A helical minibinder against a Bacillaceae DUF2383 domain-containing protein

The starting design is an 82-residue minibinder that rests three of its helices against a DUF2383 domain-containing protein from Bacillaceae.

Target sequence: MENTVKELNEFLKGHYMAIHGYESLIQHIDNDEVKNAFQSIQQNHKEHASKVAERIQDIGGEPLDGVGVVGSIVETFNNFKDAKMTDEDLINKACEAEDRGIAMSEEVVRGDLDNESLQLIKSILTEDRLHVSELHKLKERH

Starting binder sequence: SKEVERLKKEIRSIIKDYFENFESDPDLKNFLKNLDLDEVVRMAREEGEDPADTLKELKMYILFHIKEDLGEEEFEKFLALQ

Folding the sequences together gives this model.
């Protein structure tokens, strides 16, 4: 149970990092179609974070409420870099970030989770994989 | 702790080697130059994080961005200095 809380919080932190990462991308993207797509994906990560946080509470744990110290420190640098990127670069960055998040989440799934937590993570991963497909379509059009 | 001090020393060495041996991206260079590792440790303790784990995470972030700046070939040369 304590290991489950730890793994769920690592997964939750990944979603918080995605939410903050998408905020930076949204603030710097010029194309409205891409901006709308980024906004939709960001909302989905917010929904996932809410569900994971609730699961952590249900099993007696305390959910993380942010990106952690390192995330807070580096946010300014990431925003600064994003301001210098083209729309194409920003889309590529989103693709790479989602791929890394999926890879990390697959490691959590291979971990020792109870069945209910595992099913939640698997359902979230299915939606996260759809984000990658959507981003690739945007990449081809932009 | 001994591990915290070791990790701070490691991070400082990584930054020094990057600055001294490679053409650094000016934005990354400015970010790393202003990085206060003692403040990072203090923030970790205030937030209830293990400072050693926080420093390990920071190290990985720094290495990731050095690799992105240098590219694969130059990053291999950087790693050889370590």
């Amino acid at each position: 149970m304590e290991n489950t809380v730890k793994e769920l919080n690592e997964f939750l932190k990944g979603h918080y990092m995605a939410i903050h990462g998408y905020e930076s991308l949204i603030q710097h993207i010029d194309n409205d179609e891409v901006k709308n797509a980024f906004q939709s994906i960001q909302q989905n990560h917010k929904e996932h974070a809410s569900k994971v946080a609730e699961r952590i509470q249900d099993i007696g744990g305390e959910p993380l409420d942010g990106v952690g110290v390192v995330g807070s420190i580096v946010e300014t640098f990431n925003n600064f870099k994003d301001a210098k990127m083209t729309d194409e670069d920003l889309i590529n960055k989103a693709c790479e970030a989602e791929d890394r998040g999926i890879a990390m989440s697959e490691e959590v799934v291979r971990g020792d989770l109870d069945n209910e937590s595992l099913q939640l993570i698997k359902s979230i991963l299915t939606e996260d994989r759809l984000h990658v497909s959507e981003l690739h379509k945007l990449k081809e059009r932009h | 702790s001994k591990e915290v001090e070791r990790l701070k020393k490691e991070i400082r060495s990584i930054i020094k080697d990057y600055f001294e041996n490679f053409e650094s991206d000016p934005d990354l260079k400015n970010f790393l130059k202003n990085l206060d590792l003692d403040e990072v440790v203090r923030m970790a303790r205030e937030e209830g994080e293990d400072p050693a784990d926080t420093l390990k995470e920071l190290k990985m972030y720094i290495l990731f961005h050095i690799k992105e700046d240098l590219g694969e070939e130059e990053f291999e040369k950087f790693l050889a200095l370590q």

All structures and binding outcomes here are computed predictions, and none has been measured.

The binder sits along a hydrophobic helical stretch of the target. From binder helix 2, L28 and F31 lie against target F77, with F31 also reaching I73, while D27 touches target F80 and forms a salt bridge with K84. Helix 3 places V40 on target I73, and M43 and E47 on target V69, whose backbone is hydrogen-bonded to the binder's loop residue E49. Along helix 4, T54, L58, Y61 and H65 meet target V69, V70, V74 and F77 respectively. The same helix pairs E57 with target K13, rests F64 on target R100, and brings E68 near the like-charged target E96.

Each variant is built on, and compared with, the best design so far, called the incumbent. Substitutions always refer to the binder.

The first variant combines V40I and E49Q, and predicted affinity is essentially unchanged. The slightly larger I40 covers target I73 as valine did. Q49 loses the backbone hydrogen bond and only grazes target G68 and V69, and binder T54 also leaves V69. That hydrogen bond therefore seems dispensable in this setting, unless the isoleucine compensates for it. The starting design remains the incumbent.

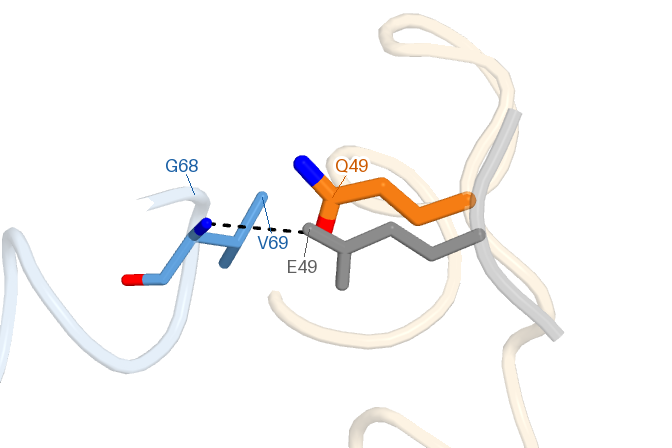
E49Q beside target G68 and V69, with the old side chain in gray, the new one in orange and target residues in blue. Here and below, any dashes link polar atoms that lie close in one sampled model; the text counts only contacts that most of the models share.

With D27L, F31I and Y61L, computed binding goes down. L27 lies against target F80 and K81 but cannot form the salt bridge to K84. I31 shifts from target I73 toward F80 while keeping F77. L61 spreads across target V70, I73, V74 and F77, although binder L58 loses V70. The wider reach at 61 may not make up for a lost charge pair and the lost ring at 31, and the set is dropped.

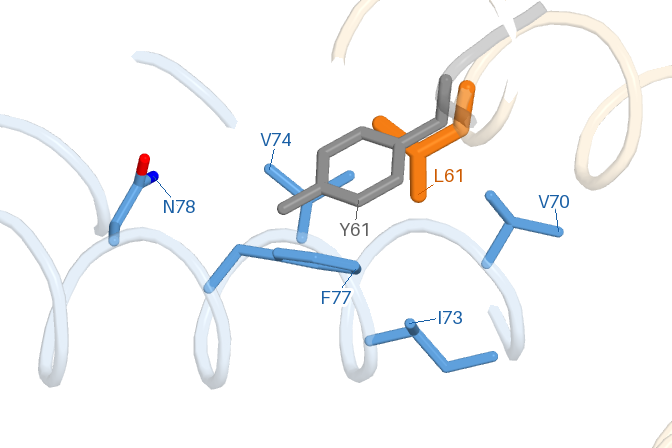
Y61L with target V70, I73, V74, F77 and N78.

D27Y together with T54F comes out far behind in the prediction. The variant has no reliable modelled placement, so its contacts cannot be read. Both substitutions put large rings where small polar residues met the target, at F80 and K84 for position 27 and at V69 for position 54. Crowding and loss of the salt bridge are plausible causes, and neither substitution is kept.

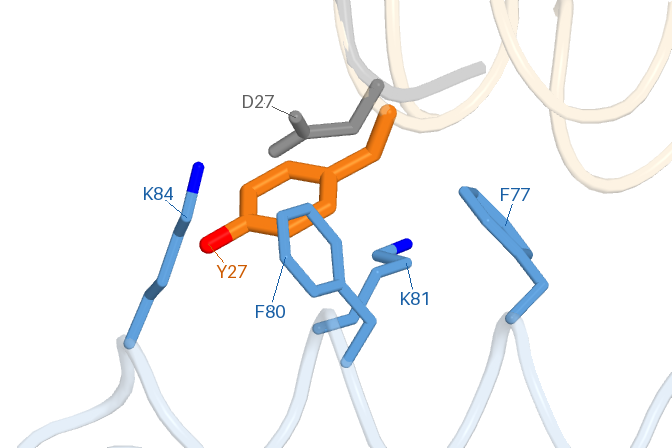
D27Y laid onto the earlier design's pose, near target F77, F80, K81 and K84.

Predicted affinity falls for F31L with E68P. Leucine retains target F77 but no longer reaches I73, and binder L28 slips off F77. Proline removes the like-charge encounter with target E96, but it also lacks the backbone hydrogen that a helix normally uses. Thinner packing or a disturbed helix 4 could account for the result. The incumbent stands.

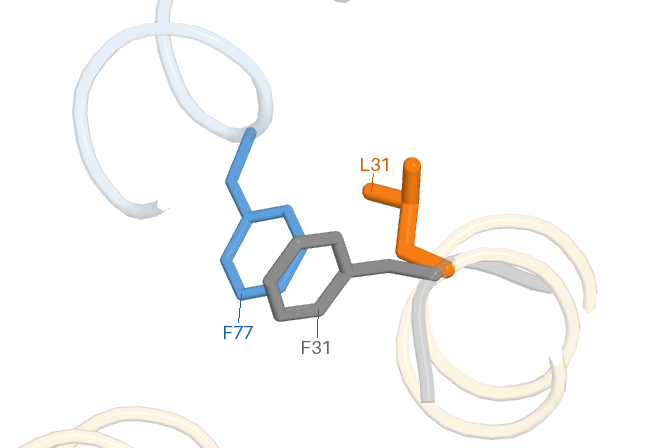
F31L at target F77, with the old binder laid onto the new pose.

The combination of V40E, M43I and F64D is predicted to destabilize the complex severely. E40 still touches target I73 and I43 still touches V69, but the first now presses a carboxylate against a hydrocarbon side chain, which is usually costly. D64 loses the contact with target R100 and forms no salt bridge in its place. The penalty cannot be divided among the three, and all are discarded.

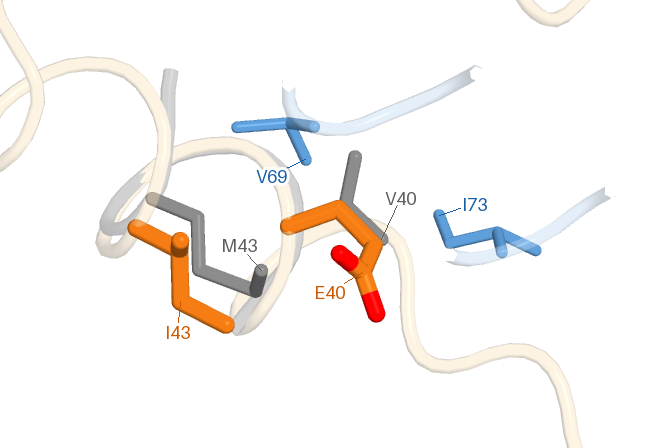
V40E and M43I with target V69 and I73.

Y61H paired with E68N comes out ahead in the prediction. Where tyrosine rested on target V74, the smaller histidine ring touches M17, V70 and V74, suggesting a closer fit. The neutral N68 has no steady partner, but it removes a negative charge near target E96. Either change could contribute, and both enter the new incumbent.

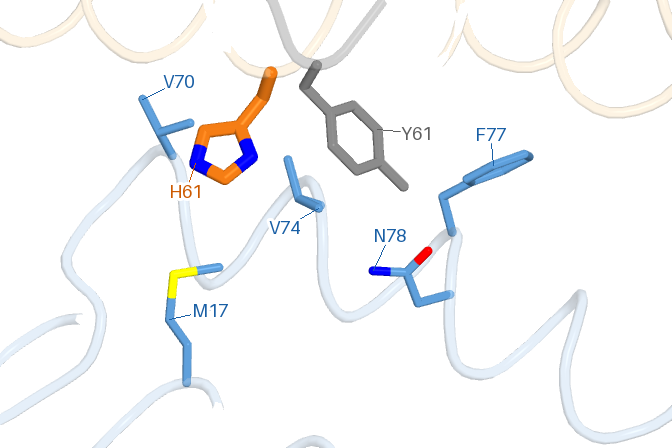
Y61H with target M17, V70, V74, F77 and N78.

Computed binding goes up with D38N, E46K and H65L. Positions 38 and 46, on helix 3, have no lasting target contact before or after, though they make the binder less negative. L65 gives up a hydrogen bond that histidine made to target N78 in the incumbent, and keeps the contact with F77, a natural partner for a nonpolar side chain. Elsewhere, binder D53 gains a salt bridge to target K6, while binder E57 approaches the like-charged target E10. The source of the gain is not isolated, and all three substitutions carry forward.

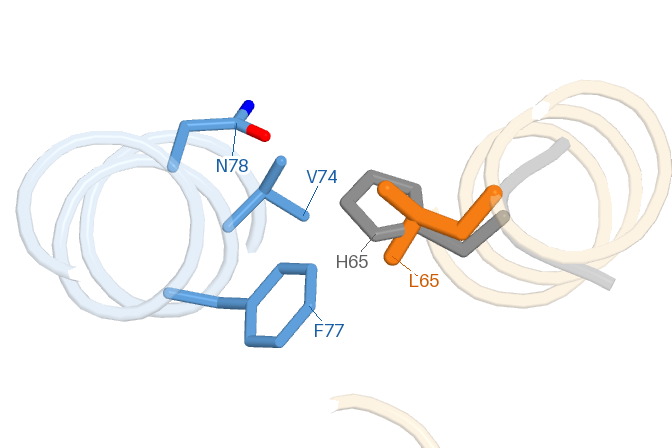
H65L with target V74, F77 and N78.

For F64I and N68E, predicted affinity rises. Isoleucine keeps the contact with target R100. The restored glutamate is again near target E96, but now also forms a salt bridge with R100, and binder E57 moves clear of target E10. Perhaps the smaller residue at 64 lets the arginine reach E68, which would explain why glutamate can be given up beside phenylalanine yet appear useful beside isoleucine. This variant becomes the incumbent.

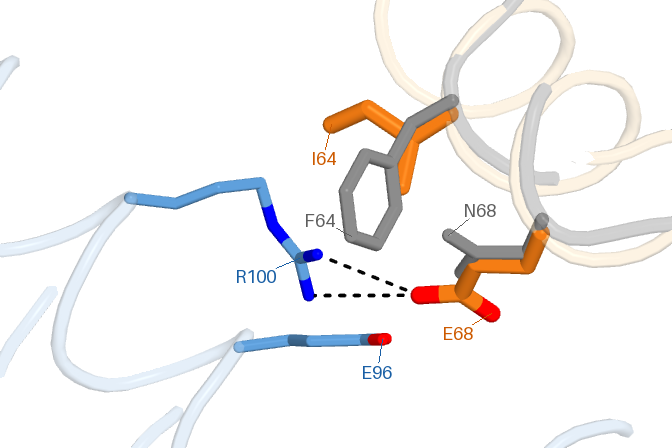
N68E and F64I with target E96 and R100.

L28M with V40G sends computed binding sharply down. Methionine holds leucine's place on target F77. V40 only brushes target V69 and I73 in the incumbent, but with glycine there, binder M43 loses I73 and T54 loses V69. Glycine favors helices poorly and leaves a gap, so the valine may be supporting its neighbors, although a cost from M28 cannot be excluded. The pair is rejected.

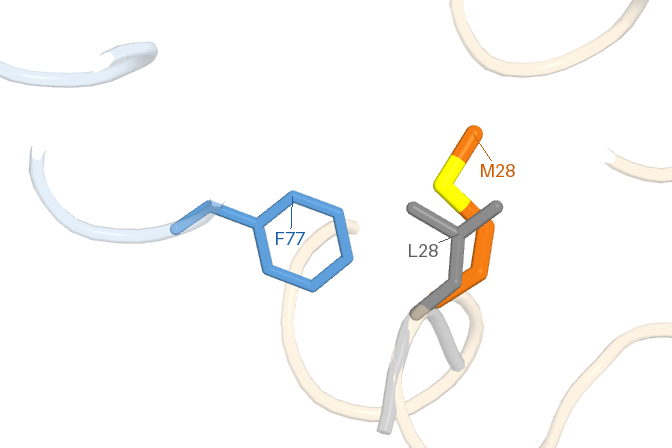
L28M against target F77.

A variant carrying L58D and I64D falls far behind in the prediction. D58 still meets target V70, placing a charge on a nonpolar surface. Aspartate at 64 once more fails to engage target R100, suggesting that this position suits packing better than charge pairing. Binder D27 also loses the salt bridge it makes to target K81 in the incumbent, and M43 leaves target I73. Neither aspartate is retained.

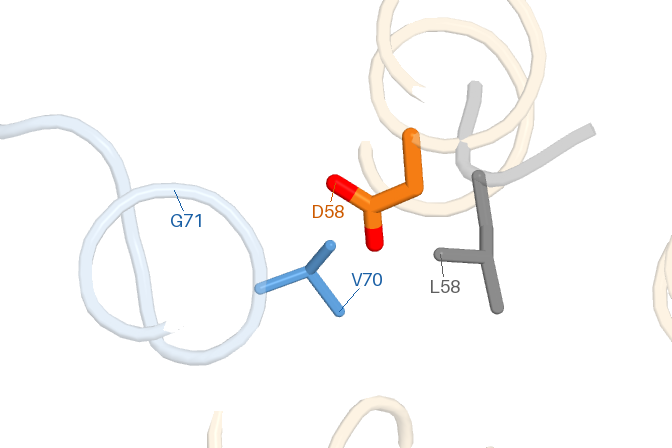
L58D beside target V70 and G71.

L28I and E57Q together lower predicted affinity. I28 remains on target F77 and Q57 on target V70, but the neutral amide cannot keep the salt bridge with target K13. That loss is the visible explanation, though the branched isoleucine may also suit helix 2 less well. The incumbent is unchanged.

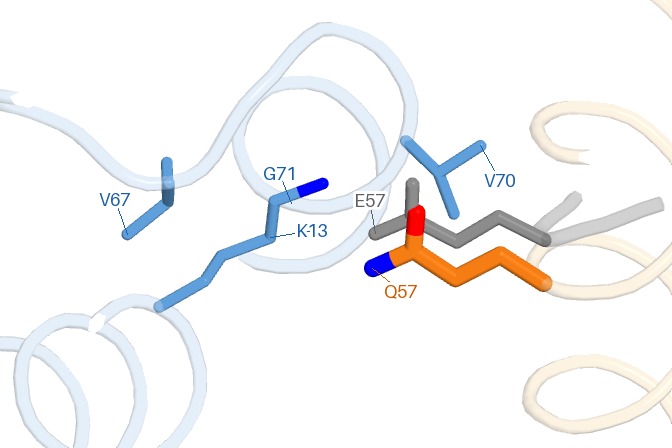
E57Q with target K13, V67, V70 and G71.

L35I with E47Q leaves computed binding about level. Position 35, in a loop, goes from grazing target I73 to having no steady contact, and binder M43 also loses I73. Q47 lies on target V69 just as glutamate did, so the charge at 47 appears to matter little. The pair is not adopted.

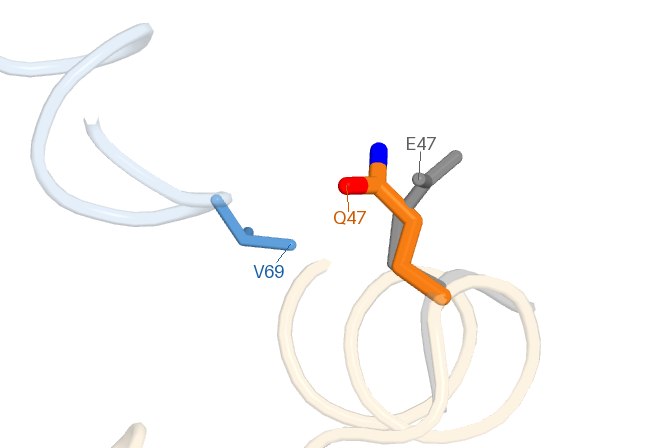
E47Q against target V69.

Predicted affinity drops steeply with F31I, E49D and E68D. I31 again trades target I73 for F80. The aspartates preserve charge but are one carbon shorter than the glutamates, and both lose their partners, target V69 for position 49 and R100 for position 68. Binder D27 also separates from target K81, and M43 from I73. The loss probably reflects several weakened sites at once, and the incumbent stays.

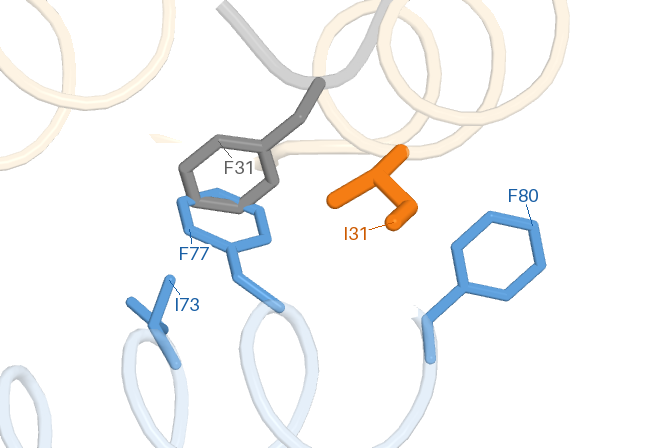
F31I with target I73, F77 and F80.

D27F, E49I and I64L are jointly predicted to destabilize the complex greatly. F27 lies on target F80 and K84 but forfeits the salt bridges to both K81 and K84. I49 makes no steady contact, and binder E47 and T54 come off target V69 while M43 leaves I73. L64 still touches target R100, so the damage more likely lies at the other two sites. None of the three is kept.

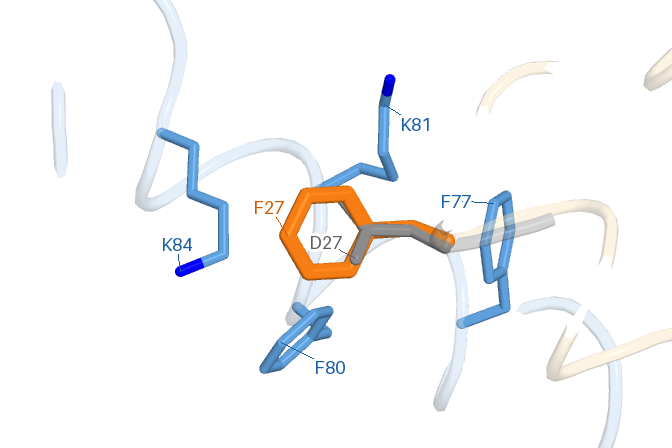
D27F with target F77, F80, K81 and K84.

With L28F, E49L and E68F, the design finishes far behind in the prediction. F28 keeps target F77 without gaining another partner. L49 loses the backbone hydrogen bond and only skims target V69. F68 rests against target E96 in place of the salt bridge to R100. Added hydrophobic bulk seems a poor exchange for these polar interactions, and the variant is set aside.

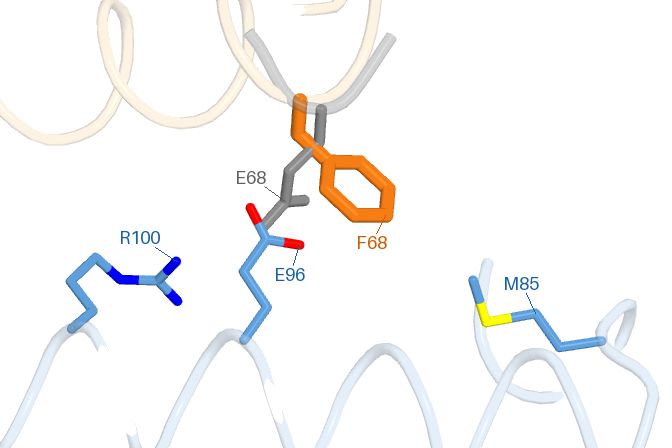
E68F with target M85, E96 and R100.

Computed binding goes down for F31D, V40I and E57W. D31 loses target I73, stays on F77 and hydrogen-bonds to the backbone of N78, while I40 sits on target I73. W57 leaves target K13 and V70 for E10, M104 and V108. The binder appears to shift, with its L35, M60 and H61 newly meeting target F77, E107 and M104 respectively. Meanwhile binder D25 loses its salt bridge to target K81, and D27 comes away from F80 and K81. The new contacts apparently do not repay the old ones, and the incumbent holds.

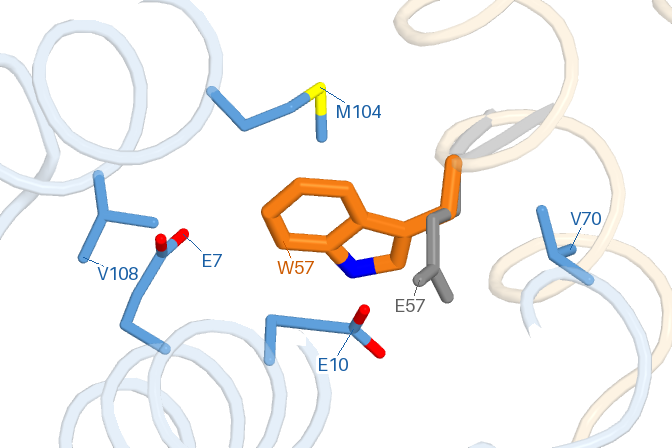
E57W with target E7, E10, V70, M104 and V108, with the old binder laid onto the new pose.

The best design overall carries D38N, E46K, Y61H, F64I and H65L, with position 68 back at its original glutamate. It comes out far ahead of the start in the prediction, and its interface is modelled with confidence.

Final binder sequence: SKEVERLKKEIRSIIKDYFENFESDPDLKNFLKNLDLNEVVRMARKEGEDPADTLKELKMHILILIKEDLGEEEFEKFLALQ

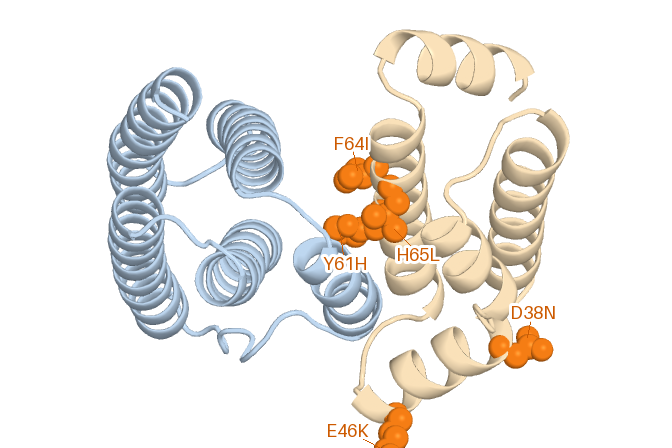
The final complex, with the target in pale blue, the binder in pale orange and side chains that differ from the start as orange spheres.

The predictions favor a binder that covers the target's hydrophobic stretch from V69 to F80 with well-fitted, mostly nonpolar side chains. Binder L28, F31 and L65 surround target F77, F31 and M43 cover target I73, and L58 and the compact H61 ring cover target V70, with H61 also reaching M17 and V74. Around this center, the favored design sets acids against the target's basic residues: D25 and D27 at K81, D27 also at K84, D53 at K6, E57 at K13, and E68 at R100 alongside a nonpolar I64. Near target V69, glutamine appears acceptable at binder positions 47 and 49, as does isoleucine at 40.

The predictions disfavor variants that replace F31, L28 or D27, remove the charge at 57, or put an acid at 40, 58 or 64. The same holds for glycine at 40, a large ring at 54, aspartate or a hydrophobic residue at 49, and proline, aspartate or phenylalanine at 68. Because every substitution was tested alongside others, these preferences are inferences from combinations.